Student: An exposed tyrosine lies on a strand of our target, protein-L-isoaspartate carboxylmethyltransferase. How does the starting nanobody meet it?

Target sequence: MSYRTKALLEEWVREFQTEGHQVAGALEVIAQDGSDGSDTGLVVVRLESISNDLYMQPVAIGNPHWEVTIVPFEADLVLSPQELLALNAELAITAALCTFLEHKSQEHDDQVQRERSG

Starting nanobody: QVQLVESGGGLVQAGGSLRLSCAVSGRTSDIAIVGWFRQAPGKEREFVAGINWRDGSTYVADSAKGRFTISRDNAKNSVYLQMDSLKPEDTALYYCAASRFNIIIASLDERLYKYWGQGTQVTVSS

Folding the sequences together gives this model.
């Protein structure tokens, strides 16, 4: 069963941004299942405050729960207090986005289950 | 930090076979996925196949499924693309690429791949 399309995931991300959640860095929805866009569950956050990326994905295929992974650093990360505060703001928004995607995923699963049972 | 060197390209007649090799060196602990991309003249670069460096799981694009097989040799830090039943449309510059993203499904998107080789030419004559 397809988990979700790239288009649907893009719509969820746009909805998050439209509700006043400003993301400083770039957000990218990444296709994973090839040409048809089904089973897309990868969102990449390209952080602005540091030269590094985060990505979020379901904990397992078809699971409505999500996890965030920080891509390994190539060297020590050295930040001024102001840079650390900027990073903290980006991480808070990232956590909110991941939480939002979990809610949307659970709602989607619930709707699919009701339609199958109906 | 990570270097990728492709080899094994060349000229082959349609229906023939080639095996591409990608030697991976440097900080290989940073790598989660190794993949092959290709770019034909005048076209966008496209994903061909990928292998999870850590658990060995593989994914092959629909255009190559059944004809191409990706594998690895951990002792040699190498990834191989076995290409069988080659067609003229497989003619392209083939790139080995590596990603630090440890994702549950191999990504088709080149933007996730930080490290790239210089490419090896495959030419399939009719």
């Amino acid at each position: 069963m397809s988990y979700r399309t790239k288009a649907l995931l893009e719509e969820w991300v746009r909805e998050f941004q439209t509700e006043g959640h400003q993301v400083a860095g770039a957000l990218e929805v990444i296709a994973q299942d090839g040409s048809d866009g089904s089973d897309t569950g990868l969102v990449v956050v390209r952080l602005e405050s540091i030269s590094n990326d985060l990505y979020m994905q379901p904990v397992a295929i078809g699971n409505p729960h999500w996890e965030v992974t920080i891509v390994p650093f190539e060297a020590d990360l050295v930040l001024s207090p102001q840079e650390l505060l900027a990073l903290n703001a980006e991480l808070a928004i990232t956590a909110a986005l991941c939480t939002f995607l979990e809610h949307k995923s659970q709602e989607h699963d619930d709707q699919v289950q009701r339609e199958r049972s109906g | 930090q990570v270097q990728l060197v492709e080899s094994g390209g060349g000229l082959v007649q349609a229906g023939g076979s080639l095996r591409l090799s990608c030697a991976v060196s440097g900080r290989t602990s940073d790598i989660a996925i190794v993949g092959w991309f290709r770019q034909a003249p005048g076209k966008e670069r496209e994903f061909v196949a990928g292998i999870n460096w850590r658990d060995g799981s593989t994914y092959v694009a629909d255009s190559a499924k059944g004809r191409f097989t990706i594998s690895r040799d951990n002792a040699k830090n190498s990834v191989y693309l076995q290409m069988d039943s080659l067609k003229p449309e497989d003619t392209a510059l083939y790139y080995c690429a590596a990603s630090r993203f440890n994702i549950i499904i191999a990504s088709l998107d080149e933007r996730l791949y930080k490290y790239w080789g210089q490419g090896t030419q495959v030419t399939v004559s009719s």

Tutor: Mainly through CDR3. With each chain numbered sequentially, binder Phe101 rests against that tyrosine, Tyr55, and the target's Val44 and Val71. Several other binder residues gather around target Glu74. All structures and outcomes here are computed, and none is measured.

Student: Does the binder's Phe101 to Ser variant bind more tightly or more loosely?

Tutor: More loosely, by prediction, so the start remains the parent sequence, our best so far. The variant cannot be placed reliably, but serine is presumably too small and polar to cover the patch around target Tyr55.

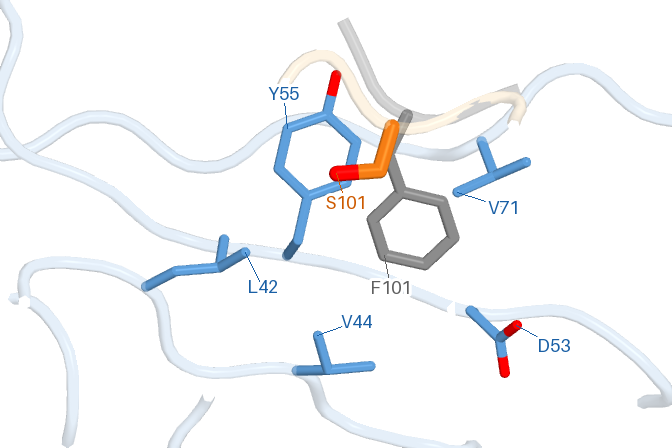
Phe101 (gray) to Ser (orange), overlaid on the parent's pose, with target Val44, Tyr55 and Val71 in blue. These views use one predicted model apiece and draw its polar contacts as dashes; the description keeps to bonds found in a majority of the models.

Student: Does Arg111 to Lys with Lys114 to Glu cost us anything?

Tutor: No, predicted binding holds, and the parent sequence stays. Salt bridges to target Glu28 and Glu74 disappear, Lys111 makes a backbone hydrogen bond to target Arg46, and Glu114 sits near the like-charged target Asp53. Those bridges appear dispensable here.

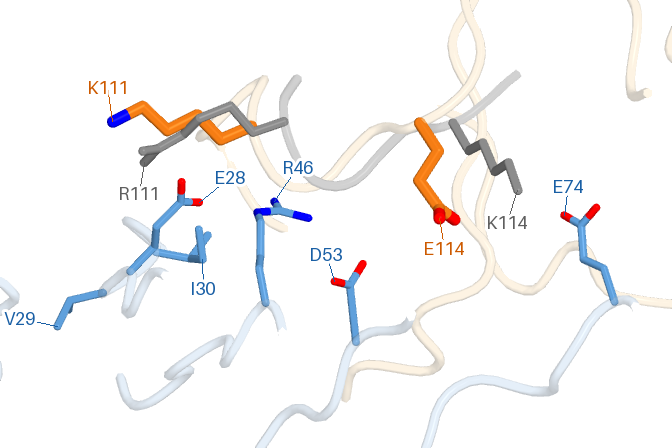
Arg111 to Lys and Lys114 to Glu, with target Glu28, Arg46, Asp53 and Glu74.

Student: What does Ile104 to Tyr do?

Tutor: Nothing notable to modelled binding, so it is not kept. Tyrosine retains the packing against target Gln57, Ala60 and Ile61 and adds Pro58, but loses the backbone hydrogen bond to Gln57, perhaps an even trade.

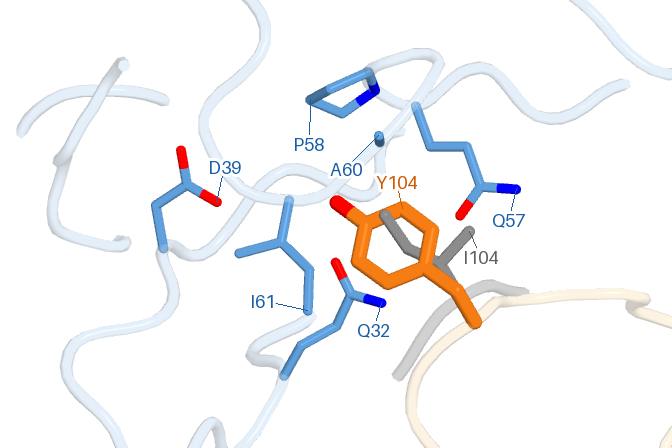
Ile104 to Tyr, with target Gln57, Pro58, Ala60 and Ile61.

Student: Would Arg111 to Ser mature affinity?

Tutor: Yes, predicted affinity improves, and this becomes the parent sequence. Serine gives up the salt bridge to target Glu28 and only grazes that area, while binder Ala106 gains a backbone-to-backbone hydrogen bond with target Asp33. A smaller side chain may let the loop settle better.

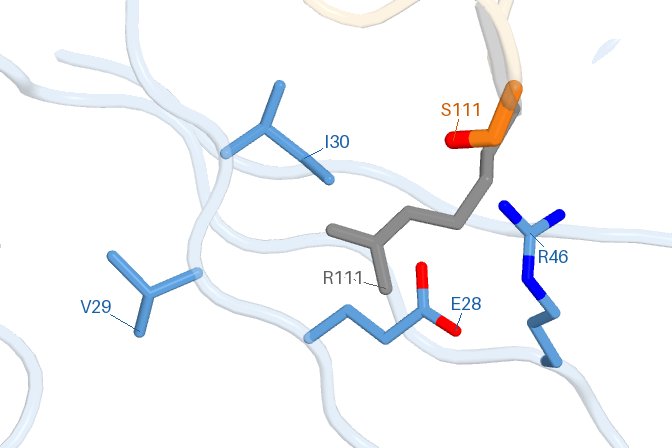
Arg111 to Ser, with target Glu28, Ile30 and Arg46.

Student: Does Phe101 to Tyr bind more tightly than this new parent?

Tutor: No, computed binding is essentially unchanged, so phenylalanine stays. The ring covers the same patch and adds a hydrogen bond to target Asp53, while binder Tyr59 picks up target Asp33. The ring seems to matter more than its hydroxyl.

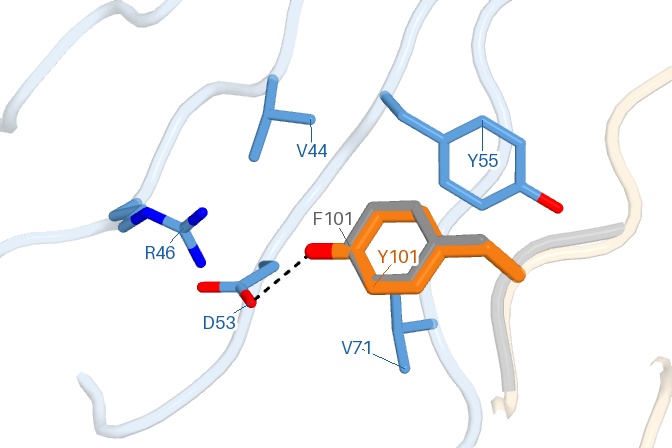
Phe101 to Tyr, with target Val44, Asp53, Tyr55 and Val71.

Student: Consider Phe101 to Lys with Ala106 to Arg. Does that raise, lower or preserve binding?

Tutor: It lowers predicted binding sharply and is dropped. No dependable pose emerges. Replacing a ring on a hydrophobic patch with a charge is a plausible cause, but arginine might also disturb the backbone bond to target Asp33, and this step cannot separate them.

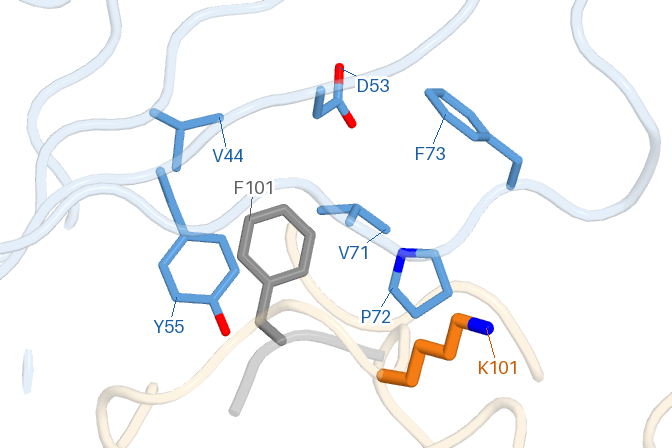
Phe101 to Lys, overlaid on the parent's pose, with target Val44, Tyr55 and Val71.

Student: Is binding tighter or looser with Asp30 to Ile?

Tutor: Tighter in the model, and it joins the parent sequence. This CDR1 aspartate has no lasting contact, whereas isoleucine lies against target Pro72, whose nonpolar ring probably suits it. Binder Lys114 and Tyr115 also gain packing against target Glu74, although Arg100 loses its salt bridge there.

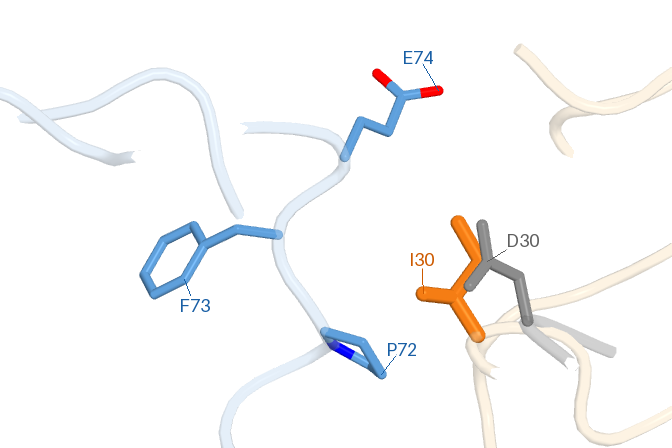
Asp30 to Ile, with target Pro72, Phe73 and Glu74.

Student: Is there a cost to Ile105 to Phe?

Tutor: None is predicted, nor any gain, so isoleucine stays. Both residues touch target Gln32 and Ile61. The ring also reaches Gly34 and Thr40, apparently to little effect.

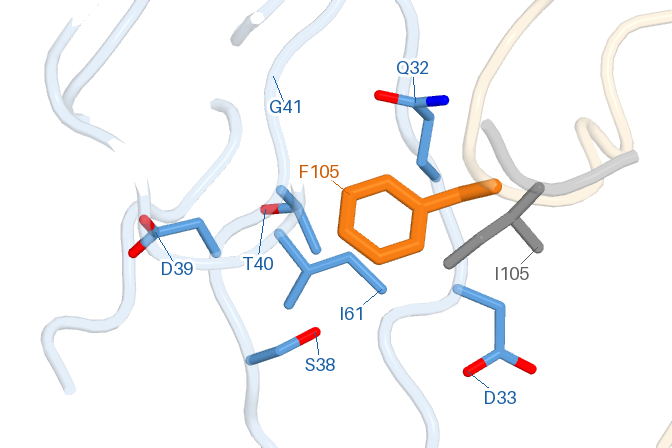
Ile105 to Phe, with target Gln32, Thr40 and Ile61.

Student: What do Arg100 to Val and Ile104 to Gln do together?

Tutor: They weaken predicted binding greatly and are discarded. Valine still touches target Val71 but loses arginine's hydrogen bond to the Pro72 backbone. Glutamine trades packing against target Ile61 for a hydrogen bond to the Pro58 backbone. Binder Lys114 and Tyr115 also stop packing against target Glu74. Either substitution could be responsible.

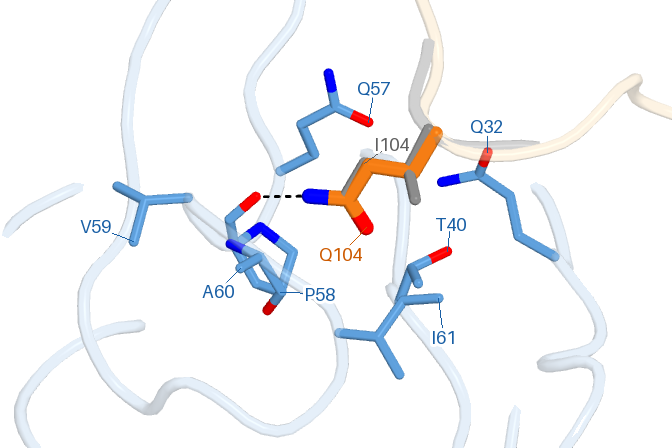
Ile104 to Gln, with target Gln57, Pro58, Ala60 and Ile61.

Student: Would Tyr59 to Phe count as affinity maturation?

Tutor: No, computed affinity stays flat, and tyrosine remains. Neither ring at this CDR2 position holds a steady target contact in this comparison, though binder Ile105 gains packing against target Thr40.

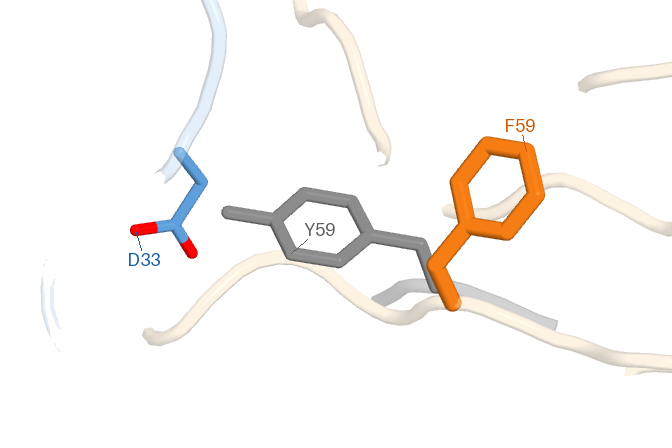
Tyr59 to Phe, with target Asp33.

Student: Does Tyr59 to Lys with Tyr115 to Lys bind more tightly?

Tutor: No, predicted binding is weaker, so the parent sequence stands. Lys59 forms a salt bridge with target Asp33. At target Glu74, Lys115 replaces tyrosine's hydrogen bond and packing with a salt bridge, and binder Arg100 gains one too. Binder Lys114, however, loses Glu74 and sits near the positive target Arg46. The added charge may crowd this region.

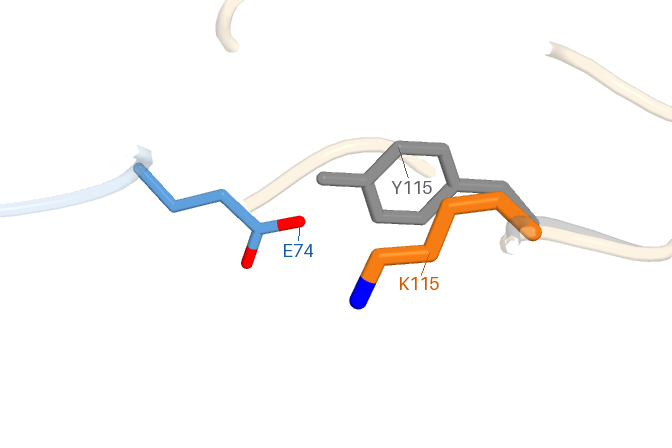
Tyr115 to Lys, with target Glu74.

Student: Take Ile103 to Pro with Ile104 to His. Is binding raised, lowered or preserved?

Tutor: Raised, by prediction, and both enter the parent sequence. Proline keeps the contact with target Leu42 and may stiffen the loop. Histidine holds on to target Gln57 and exchanges packing against Ala60 and Ile61 for hydrogen bonds to Glu67 and the Val59 backbone. Binder Arg100 and Ser111 gain hydrogen bonds to target Asn52 and Arg46, respectively, while binder Asn102 loses its bond to Gln57. Neither substitution can be credited alone.

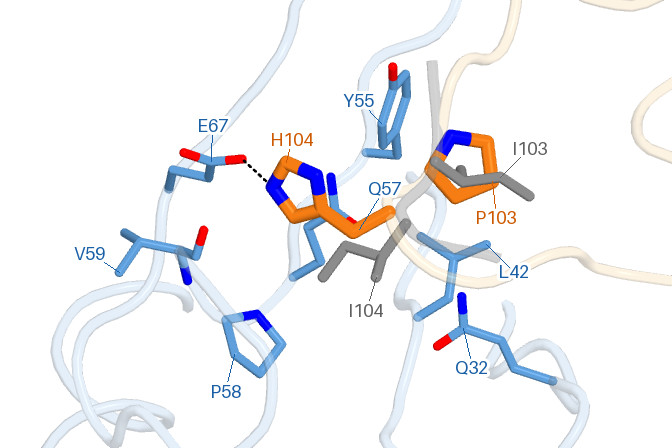
Ile103 to Pro and Ile104 to His, with target Leu42, Gln57, Val59 and Glu67.

Student: Does Ala106 to Ile tighten or loosen binding?

Tutor: Neither; it is expected to bind about as well, and alanine stays. The backbone bond to target Asp33 goes, as does binder Ser107's bond to target Ala31, and binder His104 swaps target Glu67 for the Pro58 backbone. The contacts do not explain why these losses are tolerated.

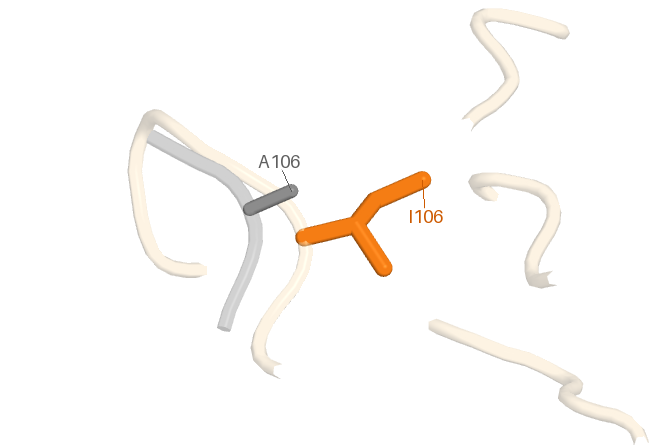
Ala106 to Ile, with no target residue near enough to draw.

Student: Do we lose anything with Ile105 to Thr and Tyr115 to Ala?

Tutor: Yes, modelled binding falls, and neither is kept. Threonine hydrogen-bonds to target Gln32 but no longer touches Asp33 or Thr40, while alanine gives up tyrosine's hold on target Glu74. Other contacts rearrange too. Reduced packing at either position could account for the loss.

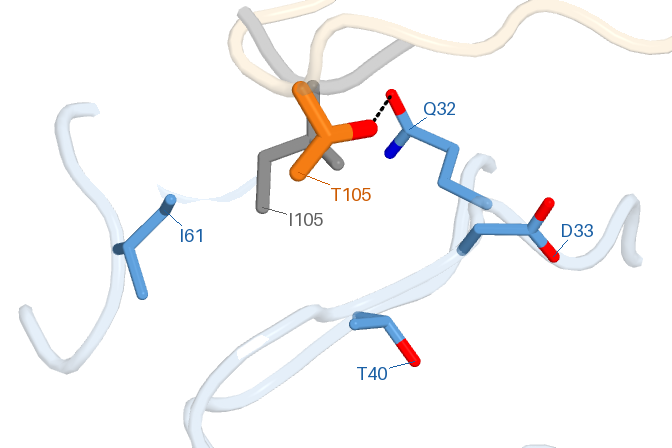
Ile105 to Thr, with target Gln32, Asp33, Thr40 and Ile61.

Student: Would Asp109 to Phe be an affinity-maturing substitution?

Tutor: No, it severely erodes predicted affinity and is rejected. Aspartate rests against target Ile30, which might seem to invite a hydrophobic partner, yet the variant has no trustworthy pose. The ring may be too bulky, or aspartate may support the loop's shape.

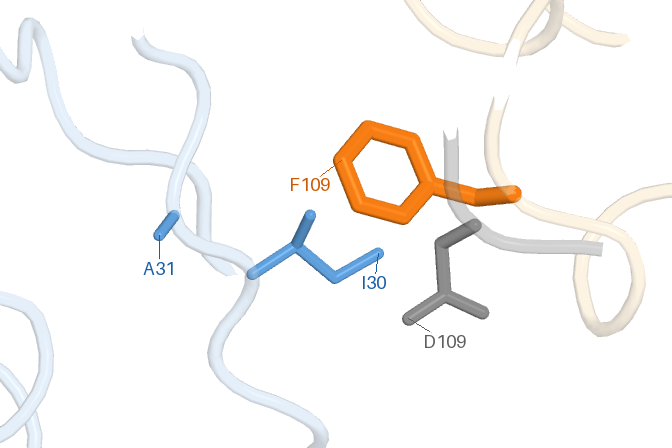
Asp109 to Phe, with target Ile30 and Ala31.

Student: Which design comes out best overall?

Tutor: The one carrying Asp30 to Ile, Ile103 to Pro, Ile104 to His and Arg111 to Ser. It is predicted to bind far better than the start, with moderate confidence in its interface.

Final sequence: QVQLVESGGGLVQAGGSLRLSCAVSGRTSIIAIVGWFRQAPGKEREFVAGINWRDGSTYVADSAKGRFTISRDNAKNSVYLQMDSLKPEDTALYYCAASRFNPHIASLDESLYKYWGQGTQVTVSS

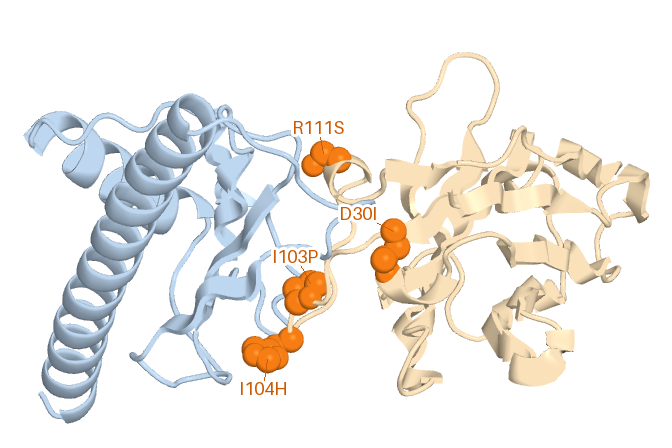
The final complex, with the target pale blue, the binder pale orange and the substituted side chains as orange spheres.

Student: So what does this target want from a binder?

Tutor: The predictions favor an aromatic ring at binder position 101, over target Val44, Tyr55 and Val71, a hydrophobic side chain at 30 against target Pro72, and a small one at 111. They favor proline and histidine together at 103 and 104, beside target Leu42 and Gln57.

They also support keeping binder Arg100 by target Pro72, a large nonpolar residue at 105 by target Ile61, and Tyr115 on target Glu74, although the losses there come from paired substitutions. They argue against serine, and probably lysine, at 101, against a bulky ring at 109, and against assuming that more salt bridges make a better interface.